The target is an ArsR/SmtB family metalloregulator transcription factor from Cytophagaceae.

Target sequence: MEDEKRVERAAYVLKAVAHPLRIKIIQMLDEHRELNVSTIYKNLNAEQSLISHHLINMRDKGILDIRRSGKNIYYFLVDNAMSEVITCIYKSKVLS

Starting nanobody, numbered sequentially along the chain: QVQLVETGGGSVQAGDSLTLSCAASERLEIFKRFGWYRQVPGKEREPVAALSLYVPETNYADSVEGRFTISRDNAKNTMYLRMSSLKPEDTAVYYCAAKLLGSTGGEYDYWGQGTQVTVSS

Modelled complex:
């Protein structure tokens, strides 16, 4: 019972990061402990509303969180787990 | 197991240019940061240049700013240090370093074995 819910949670989390922009956002946040929305969408050459949607979605799912500093909101990774997943995929022969 | 191999070292005259290469055994996309360090015998290894990959940024030691350029070529799995206007005080063993995506802490995860650069007057 508890093991079945954990498998379902793992699948939910993996599904949440299975998008090119979300992978890129995770890579940027792994590199730079925290970033604001402006830095993210400008570096990805993407519209702010699209990037905000992905950030809010990943935050709601517990992959990212926020820290406030004055009028600025910064996103950061809750832990390094998704970054390690990305590294494993990039080492895999499936990307050859 | 990632391996980094430096090439391109050698002996040159003051004022010359030299480009070091650092070939990685994996795709560069598994890393988030590259660095070049150098060491003179009897001294500690010192940072020379660093490159952040996903929010692109370069940093240089004051002593090499304006003379050295760090770069990369993902297609060749290779990092570079382009050194111009070389001075005798640039004589050292040069090391490349890389930090994995997902790695925590401030330290680099992999280091090359080093390549000697000697600059004569």
């Amino acid at each position: 019972m508890e093991d079945e819910k954990r498998v379902e949670r793992a699948a939910y989390v993996l599904k949440a990061v299975a998008h090119p922009l979300r992978i890129k956002i995770i890579q940027m946040l792994d590199e730079h402990r925290e970033l604001n929305v402006s830095t993210i969408y400008k570096n990805l050459n993407a519209e702010q509303s699209l990037i905000s949607h992905h950030l809010i979605n990943m935050r709601d799912k517990g992959i990212l969180d926020i820290r406030r500093s004055g009028k600025n909101i910064y996103y950061f990774l809750v832990d390094n787990a998704m970054s390690e997943v990305i590294t494993c995929i990039y080492k895999s022969k499936v990307l050859s | 197991q990632v391996q980094l191999v430096e090439t391109g070292g050698g002996s040159v005259q003051a004022g010359d240019s030299l480009t070091l290469s650092c070939a990685a055994s994996e795709r560069l996309e598994i890393f988030k940061r590259f660095g070049w360090y150098r060491q003179v015998p009897g001294k500690e290894r010192e940072p020379v240049a660093a490159l952040s990959l996903y929010v692109p940024e370069t940093n240089y030691a004051d002593s090499v700013e304006g003379r050295f350029t760090i770069s990369r070529d993902n297609a060749k799995n290779t990092m570079y240090l382009r050194m111009s206007s070389l001075k005798p005080e640039d004589t050292a063993v040069y090391y490349c370093a890389a930090k994995l995506l997902g790695s925590t802490g401030g330290e680099y995860d992999y280091w090359g074995q080093g390549t000697q650069v000697t600059v004569s007057s």

Every structure and binding outcome described here was computed, not measured.

## Design 1: R27I/L100V

In the starting binder, Arg27 of CDR1 hydrogen-bonded to the backbone of target Tyr90 and lay against Leu95, while Leu100 of CDR3 grazed target Asp30. The modelled interface improved, and both mutations were carried forward. Ile27 packed against target Tyr90, and Val100 only brushed target Thr87. The nonpolar contact with the tyrosine may have helped, but neither mutation was tested alone.

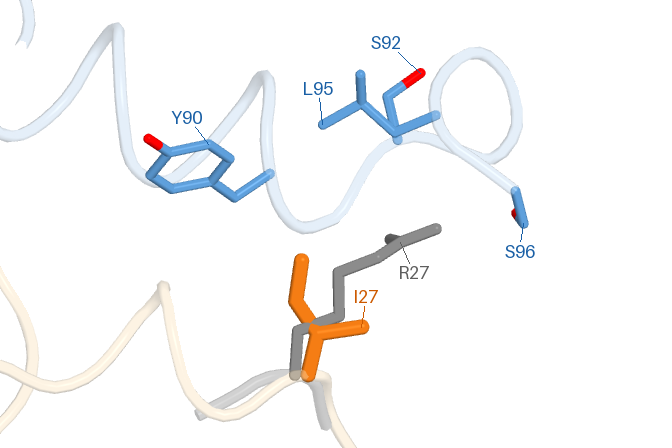
R27I near target Tyr90, Leu95 and Ser96, with the old side chain gray, the new one orange and target residues blue. Throughout, dashed lines are the polar contacts of just the one model drawn; the discussion ignores those that don't recur across predictions.

## Design 2: I27R/Y54W

Ile27 rested on target Tyr90, and Tyr54 of CDR2 covered target Gln27, Met28 and Glu31. The pair was predicted to be tolerated, without gain, and was not kept. Arg27 hydrogen-bonded to target Ser96 and the backbones of Tyr90 and Leu95, while Trp54 reproduced the tyrosine's contacts. The added hydrogen bonds brought no evident net benefit.

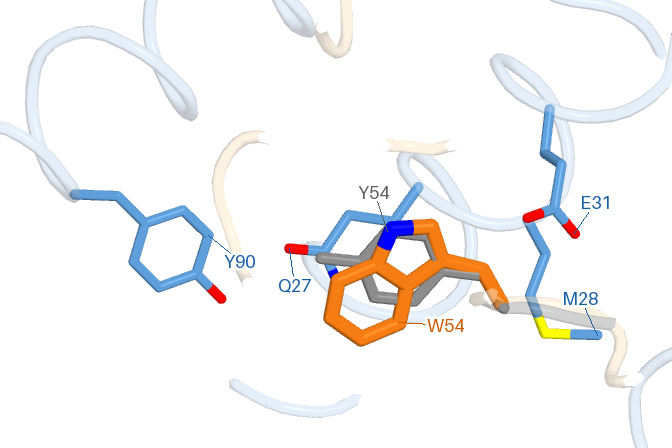
Y54W beside target Gln27, Met28 and Glu31.

## Design 3: I30V/L101H

Binder Ile30 touched target Tyr90 and Lys91. Leu101 sat against target Gln27, Asp30 and Tyr90, with its backbone bonded to Thr87. Computed binding went down. Val30 kept the same partners, and His101 hydrogen-bonded to target Asp30 but packed only against Gln27. The lost nonpolar surface may have outweighed the new polar contact.

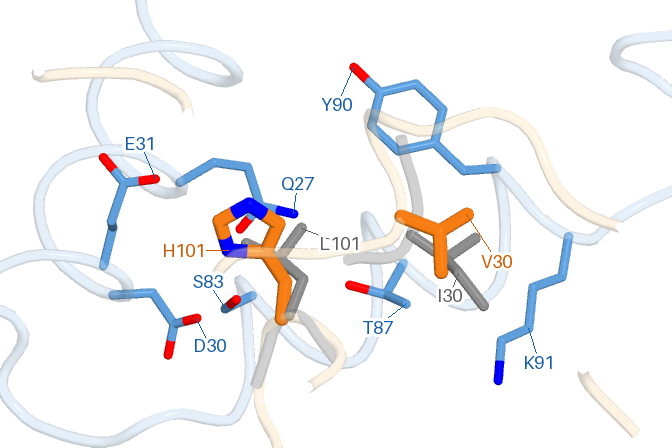
L101H and I30V among target Gln27, Asp30, Tyr90 and Lys91.

## Design 4: Y54S/L101Y/G102A

Tyr54 and Leu101 both leaned on target Gln27, and the Gly102 backbone hydrogen-bonded to target Asp30 and Asn80. This was a far poorer predicted binder, with no reliable placement on the target. Removing the ring at 54 or crowding the backbone at 102 could have been responsible, though the three effects could not be separated.

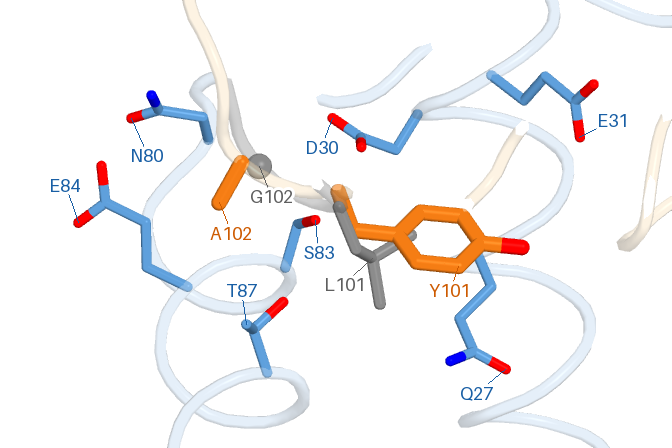
L101Y and G102A near target Asp30, Asn80 and Thr87.

## Design 5: E29Y/S52W/L101F

Binder Glu29 and Leu101 both contacted target Tyr90, and Ser52 met target Glu31. The modelled interface deteriorated sharply. No dependable pose remained to explain why, although tryptophan may have been too bulky for the space a serine had occupied.

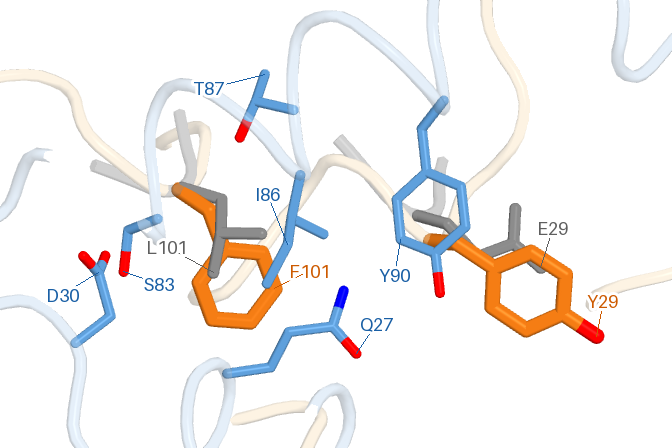
L101F and E29Y with target Gln27, Asp30 and Tyr90.

## Design 6: E26Y/I27V/I30F

Within CDR1, Glu26 skimmed target Lys91, Ile27 touched target Tyr90, and Ile30 touched both. The variant was expected to be a weaker binder. Tyr26 stayed peripheral, Val27 had no steady partner, and Phe30 lay against target Thr87 and Lys91. Positions 27 and 30 had both let go of target Tyr90, a plausible cause of the decline.

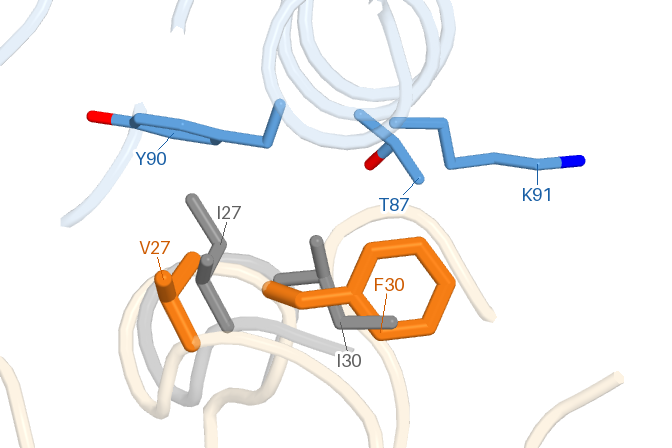
I30F and I27V facing target Thr87, Tyr90 and Lys91.

## Design 7: I30D/S52N/Y54L

Ile30 packed against target Tyr90 and Lys91, while Ser52 and Tyr54 shared target Glu31. The combination was predicted to be severely damaging, and the binding geometry became uncertain. Aspartate put a charge where a hydrocarbon had packed, and leucine removed a broad aromatic face. Either might have been costly.

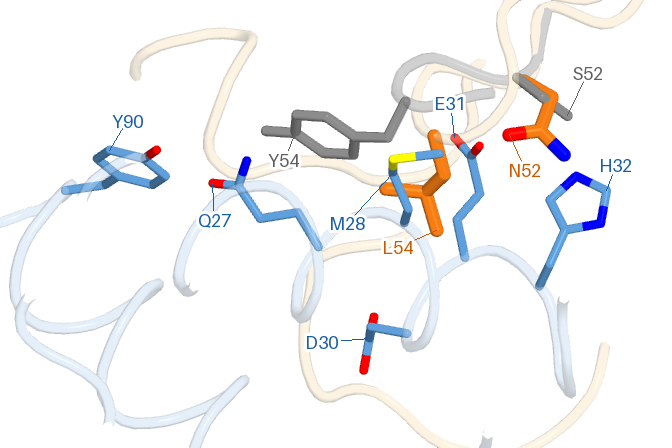
Y54L and S52N, laid onto the earlier pose, near target Gln27, Met28 and Glu31.

## Design 8: R33Y/L101I/G102K

Binder Arg33 had no steady target contact, whereas Leu101 and the Gly102 backbone both engaged target Asp30. Computed binding went down steeply, leaving no trustworthy pose. Lysine might seem a good match for that aspartate, but glycine had bonded through its main chain, a close approach that a side chain could obstruct.

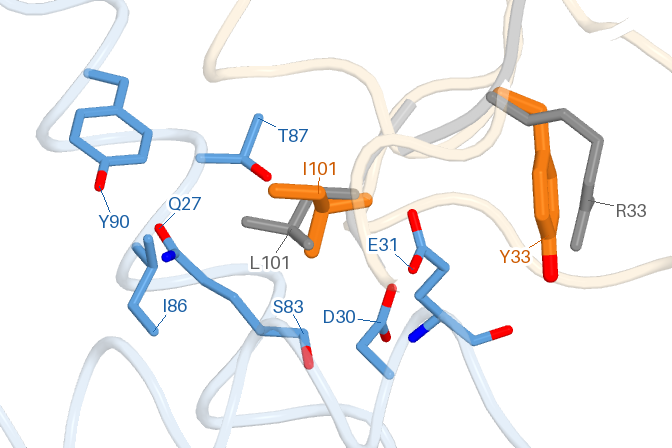
L101I and R33Y, superimposed on the earlier pose, with target Gln27, Asp30 and Thr87.

## Design 9: V55M/L101N/G102N

Val55 touched target Met28 and His32, and Leu101 and Gly102 held CDR3 against target Asp30. The result was expected to be a much weaker binder and could not be placed with confidence. The two asparagines may have sacrificed both nonpolar packing at 101 and the close fit of glycine at 102.

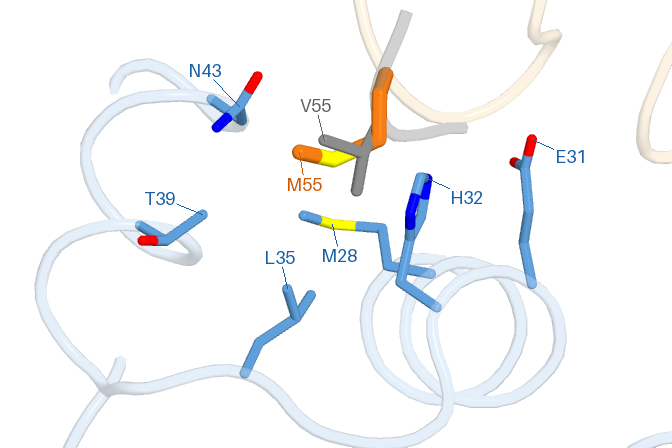
V55M beside target Met28, His32 and Leu35.

## Design 10: L53I/V55Y/G102L

The backbones of Leu53 and Val55 hydrogen-bonded to target Glu31, and that of Gly102 to target Asp30 and Asn80. The modelled interface deteriorated greatly, with no convincing pose. Every design replacing Gly102 had now behaved this way, suggesting a need for glycine, although other mutations always came along.

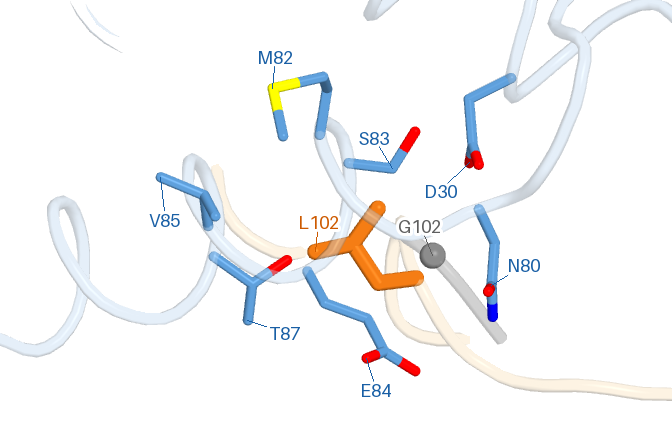
G102L, placed on the earlier pose, among target Asp30, Asn80 and Ser83.

## Design 11: I27R/L53R/L101Y

Ile27 touched target Tyr90, Leu53 offered only a backbone bond to target Glu31, and Leu101 packed against target Gln27, Asp30 and Tyr90. Computed binding went up, and this replaced design 1 as the best design so far.

Arg27 hydrogen-bonded to the backbones of target Tyr90 and Leu95, and Arg53 to target Gln27. Tyr101 kept the packing against target Gln27 and Asp30 and added a hydrogen bond to Glu31. Tyrosine may suit this acidic patch because its ring packs while its hydroxyl donates to a carboxylate, but the gain belonged to all three mutations together. L101Y had also been in design 4, which pointed suspicion there toward Y54S or G102A.

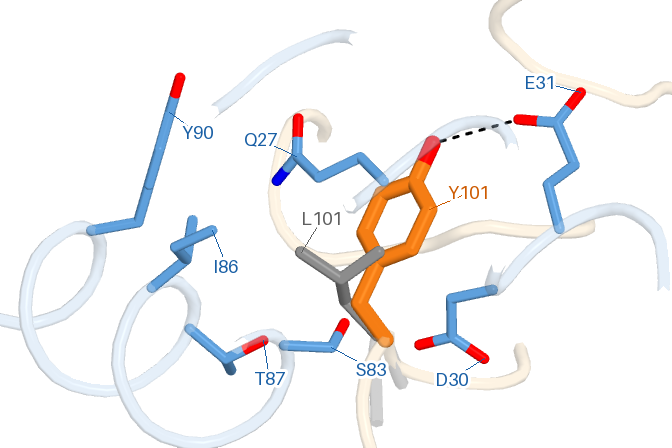
L101Y against target Gln27, Asp30, Glu31 and Thr87.

## Design 12: Y54T/G102M/T104I

Tyr54 now spanned target Lys24, Gln27, Met28 and Leu44. Gly102 bonded to target Asp30, Asn80 and Ser83, and Thr104 grazed that same asparagine. These mutations were predicted to be highly damaging, and no clear binding mode emerged. As in design 4, losing both the aromatic ring and the glycine was a likely cause.

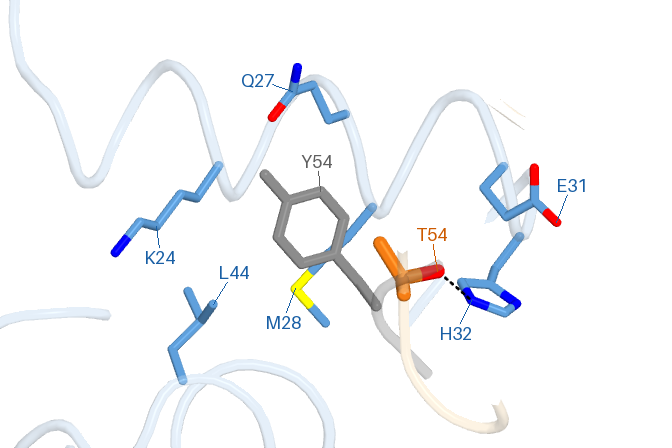
Y54T near target Lys24, Gln27, Met28 and Leu44.

## Design 13: S52R/R53L/Y101L

Ser52 touched target Glu31, while Arg53 and Tyr101 hydrogen-bonded to target Gln27 and Glu31, respectively. The variant was a poorer predicted binder than the best design so far. Arg52 reached target Glu31 and His32, but neither leucine could make a side-chain hydrogen bond, and binder Tyr54 lost target Lys24 and Leu44. Those losses probably outweighed the extra contact at 52.

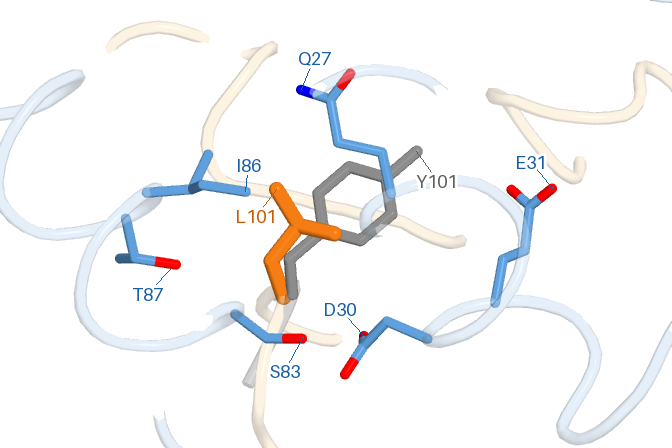
Y101L beside target Gln27, Asp30 and Glu31.

## Design 14: E26N/Y54E/Y101F

Glu26 lay against target Lys91, Tyr54 covered the patch around target Met28, and Tyr101 hydrogen-bonded to target Glu31. Computed binding went down by a wide margin. Asn26 only skimmed its partner, Glu54 no longer reached target Lys24 or Leu44, and Phe101 lacked the hydroxyl for the bond to target Glu31. A carboxylate at 54 may also have been repelled by that glutamate.

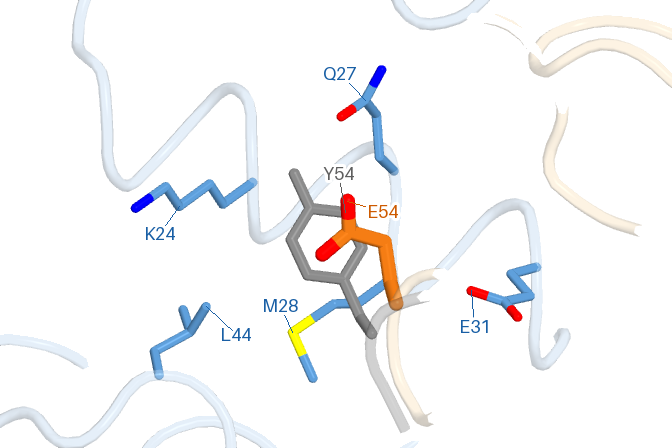
Y54E with target Lys24, Met28, Glu31 and Leu44.

## Design 15: Y54V/T104S

Tyr54 packed broadly and hydrogen-bonded to target Gln27, whereas Thr104 made only glancing contact with target Asn80. The modelled interface deteriorated. Val54 touched target Met28 and Glu31 but missed Lys24, Gln27 and Leu44. Since Ser104 remained as marginal as the threonine, the smaller side chain at 54 was the likelier cause.

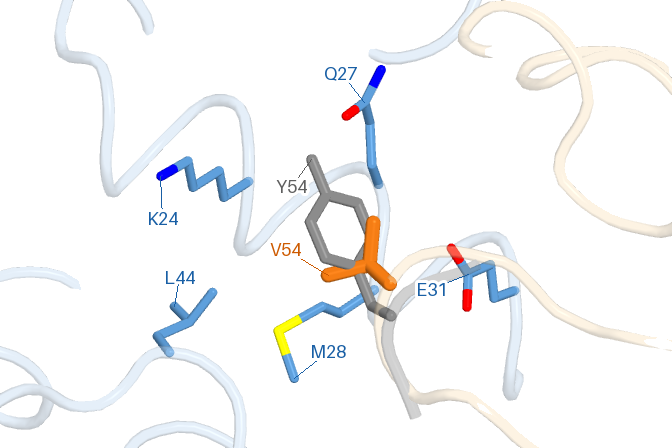
Y54V facing target Gln27, Met28 and Glu31.

## Design 16: Y54W/V55L/V100L

Tyr54 lay across target Lys24, Gln27, Met28 and Leu44, Val55 packed only against target His32, and Val100 had no steady partner. The set was predicted to be advantageous and gave a new best design so far.

Trp54 kept those contacts and the hydrogen bond to target Gln27, and also packed against Glu31. Leu55 reached target Met28, His32 and Leu35, binder Glu57 gained a hydrogen bond to target His32, and Leu100 brushed target Thr87 and Lys91. Fuller coverage of the nonpolar patch probably helped. Y54W had brought no net gain alongside I27R in design 2, so tryptophan could not be credited alone.

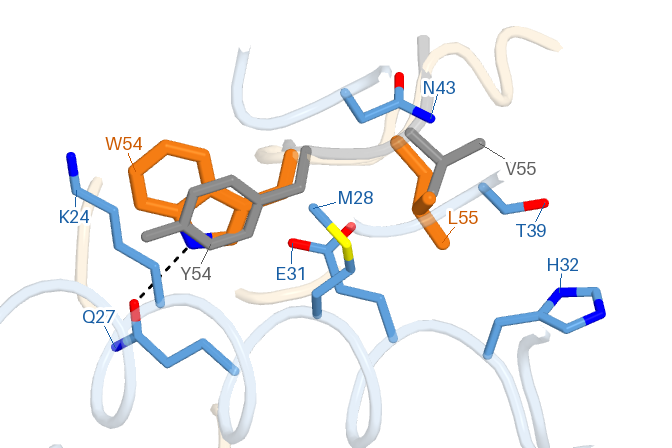
Y54W and V55L among target Lys24, Gln27, Met28 and His32.

## Design 17: R53F/G102N/S103N

Arg53 hydrogen-bonded to target Gln27, the Gly102 backbone bonded to target Asp30 and Ser83, and Ser103 lightly touched target Asn80. This design was expected to be a far weaker binder, and its pose was unresolved. The result again fitted a need for glycine at 102, though losing the arginine could have contributed.

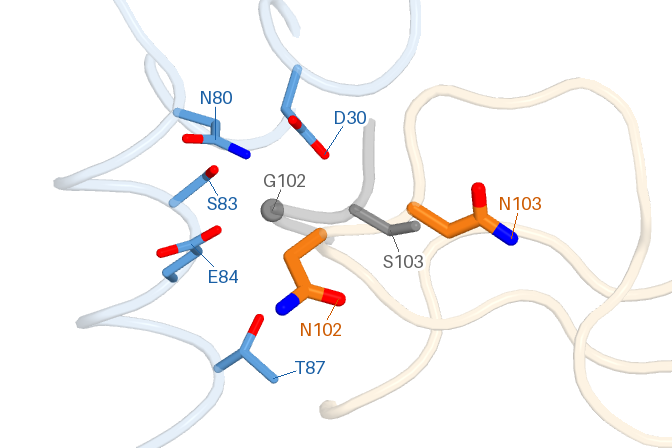
G102N and S103N near target Asp30, Asn80 and Ser83.

## Design 18: R53L/E57D/Y101F

Arg53, Glu57 and Tyr101 hydrogen-bonded to target Gln27, His32 and Glu31, respectively. Computed binding went down. All three side-chain bonds disappeared, although Asp57 and Phe101 still packed against the target and the Leu53 backbone bonded to target Glu31. Binder Leu55 also traded target Met28 and Leu35 for Thr39 and Asn43. Even conservative mutations seemed costly when they removed or shortened a polar tip.

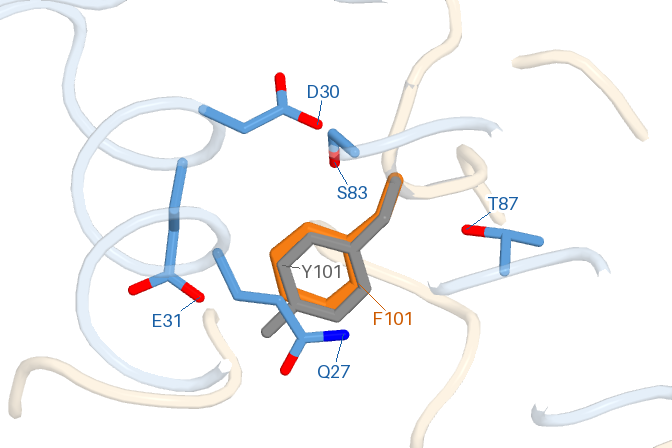
Y101F next to target Gln27, Asp30 and Glu31.

## Design 19: R27F/W54K/L55N

Arg27 bonded to the backbones of target Tyr90 and Leu95, while Trp54 and Leu55 covered the surface around target Met28. The modelled interface deteriorated drastically, and no credible pose was found. Polar side chains at 54 and 55 probably suited that surface poorly, and phenylalanine could not supply arginine's hydrogen bonds.

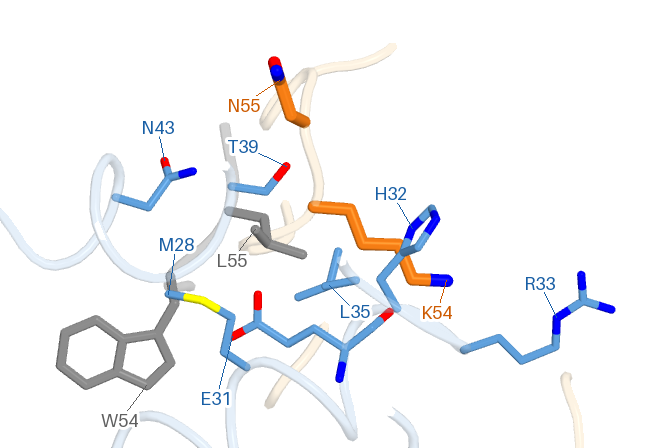
W54K and L55N, overlaid on the earlier pose, with target Met28, Glu31, His32 and Leu35.

## The final design and what the target wants

Design 16 was the best overall and a far better predicted binder than the start, with a confidently modelled interface. It carried L53R/Y54W/V55L/L101Y, positions 27 and 100 having returned to their original residues.

Final sequence: QVQLVETGGGSVQAGDSLTLSCAASERLEIFKRFGWYRQVPGKEREPVAALSRWLPETNYADSVEGRFTISRDNAKNTMYLRMSSLKPEDTAVYYCAAKLYGSTGGEYDYWGQGTQVTVSS

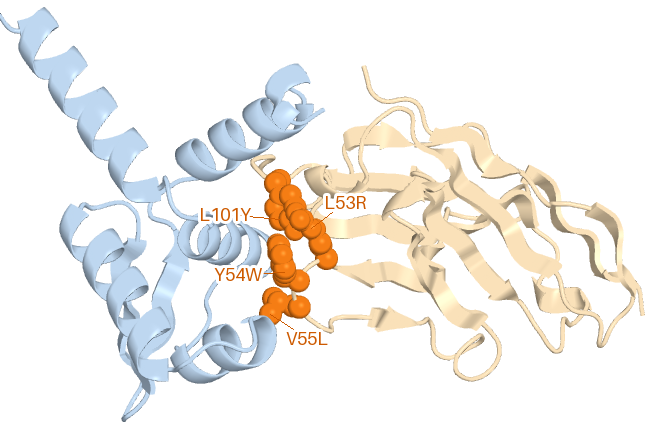
The whole final complex, with the target pale blue, the binder pale orange and side chains that differ from the start as orange spheres.

In CDR2, the predictions favored a large aromatic residue at 54 over target Lys24, Gln27, Met28 and Leu44, with leucine at 55 reaching target Met28, His32 and Leu35. Around this packing they favored hydrogen bonds from binder Arg53 to target Gln27 and from binder Glu57 to target His32. In CDR3 they favored tyrosine at 101, bonding to target Glu31, and glycine at 102, whose backbone met target Asp30 and Ser83.

In CDR1, Glu29 and Ile30 packed against target Tyr90, and the never-mutated Lys32 formed a salt bridge with target Asp30. Binder position 27 appeared more permissive, accepting arginine or isoleucine.

The predictions disfavored designs that replaced Gly102, put a non-aromatic residue at 54, or removed the hydrogen-bonding groups at 53, 57 and 101. Because mutations always came in groups, each of these preferences remains an inference.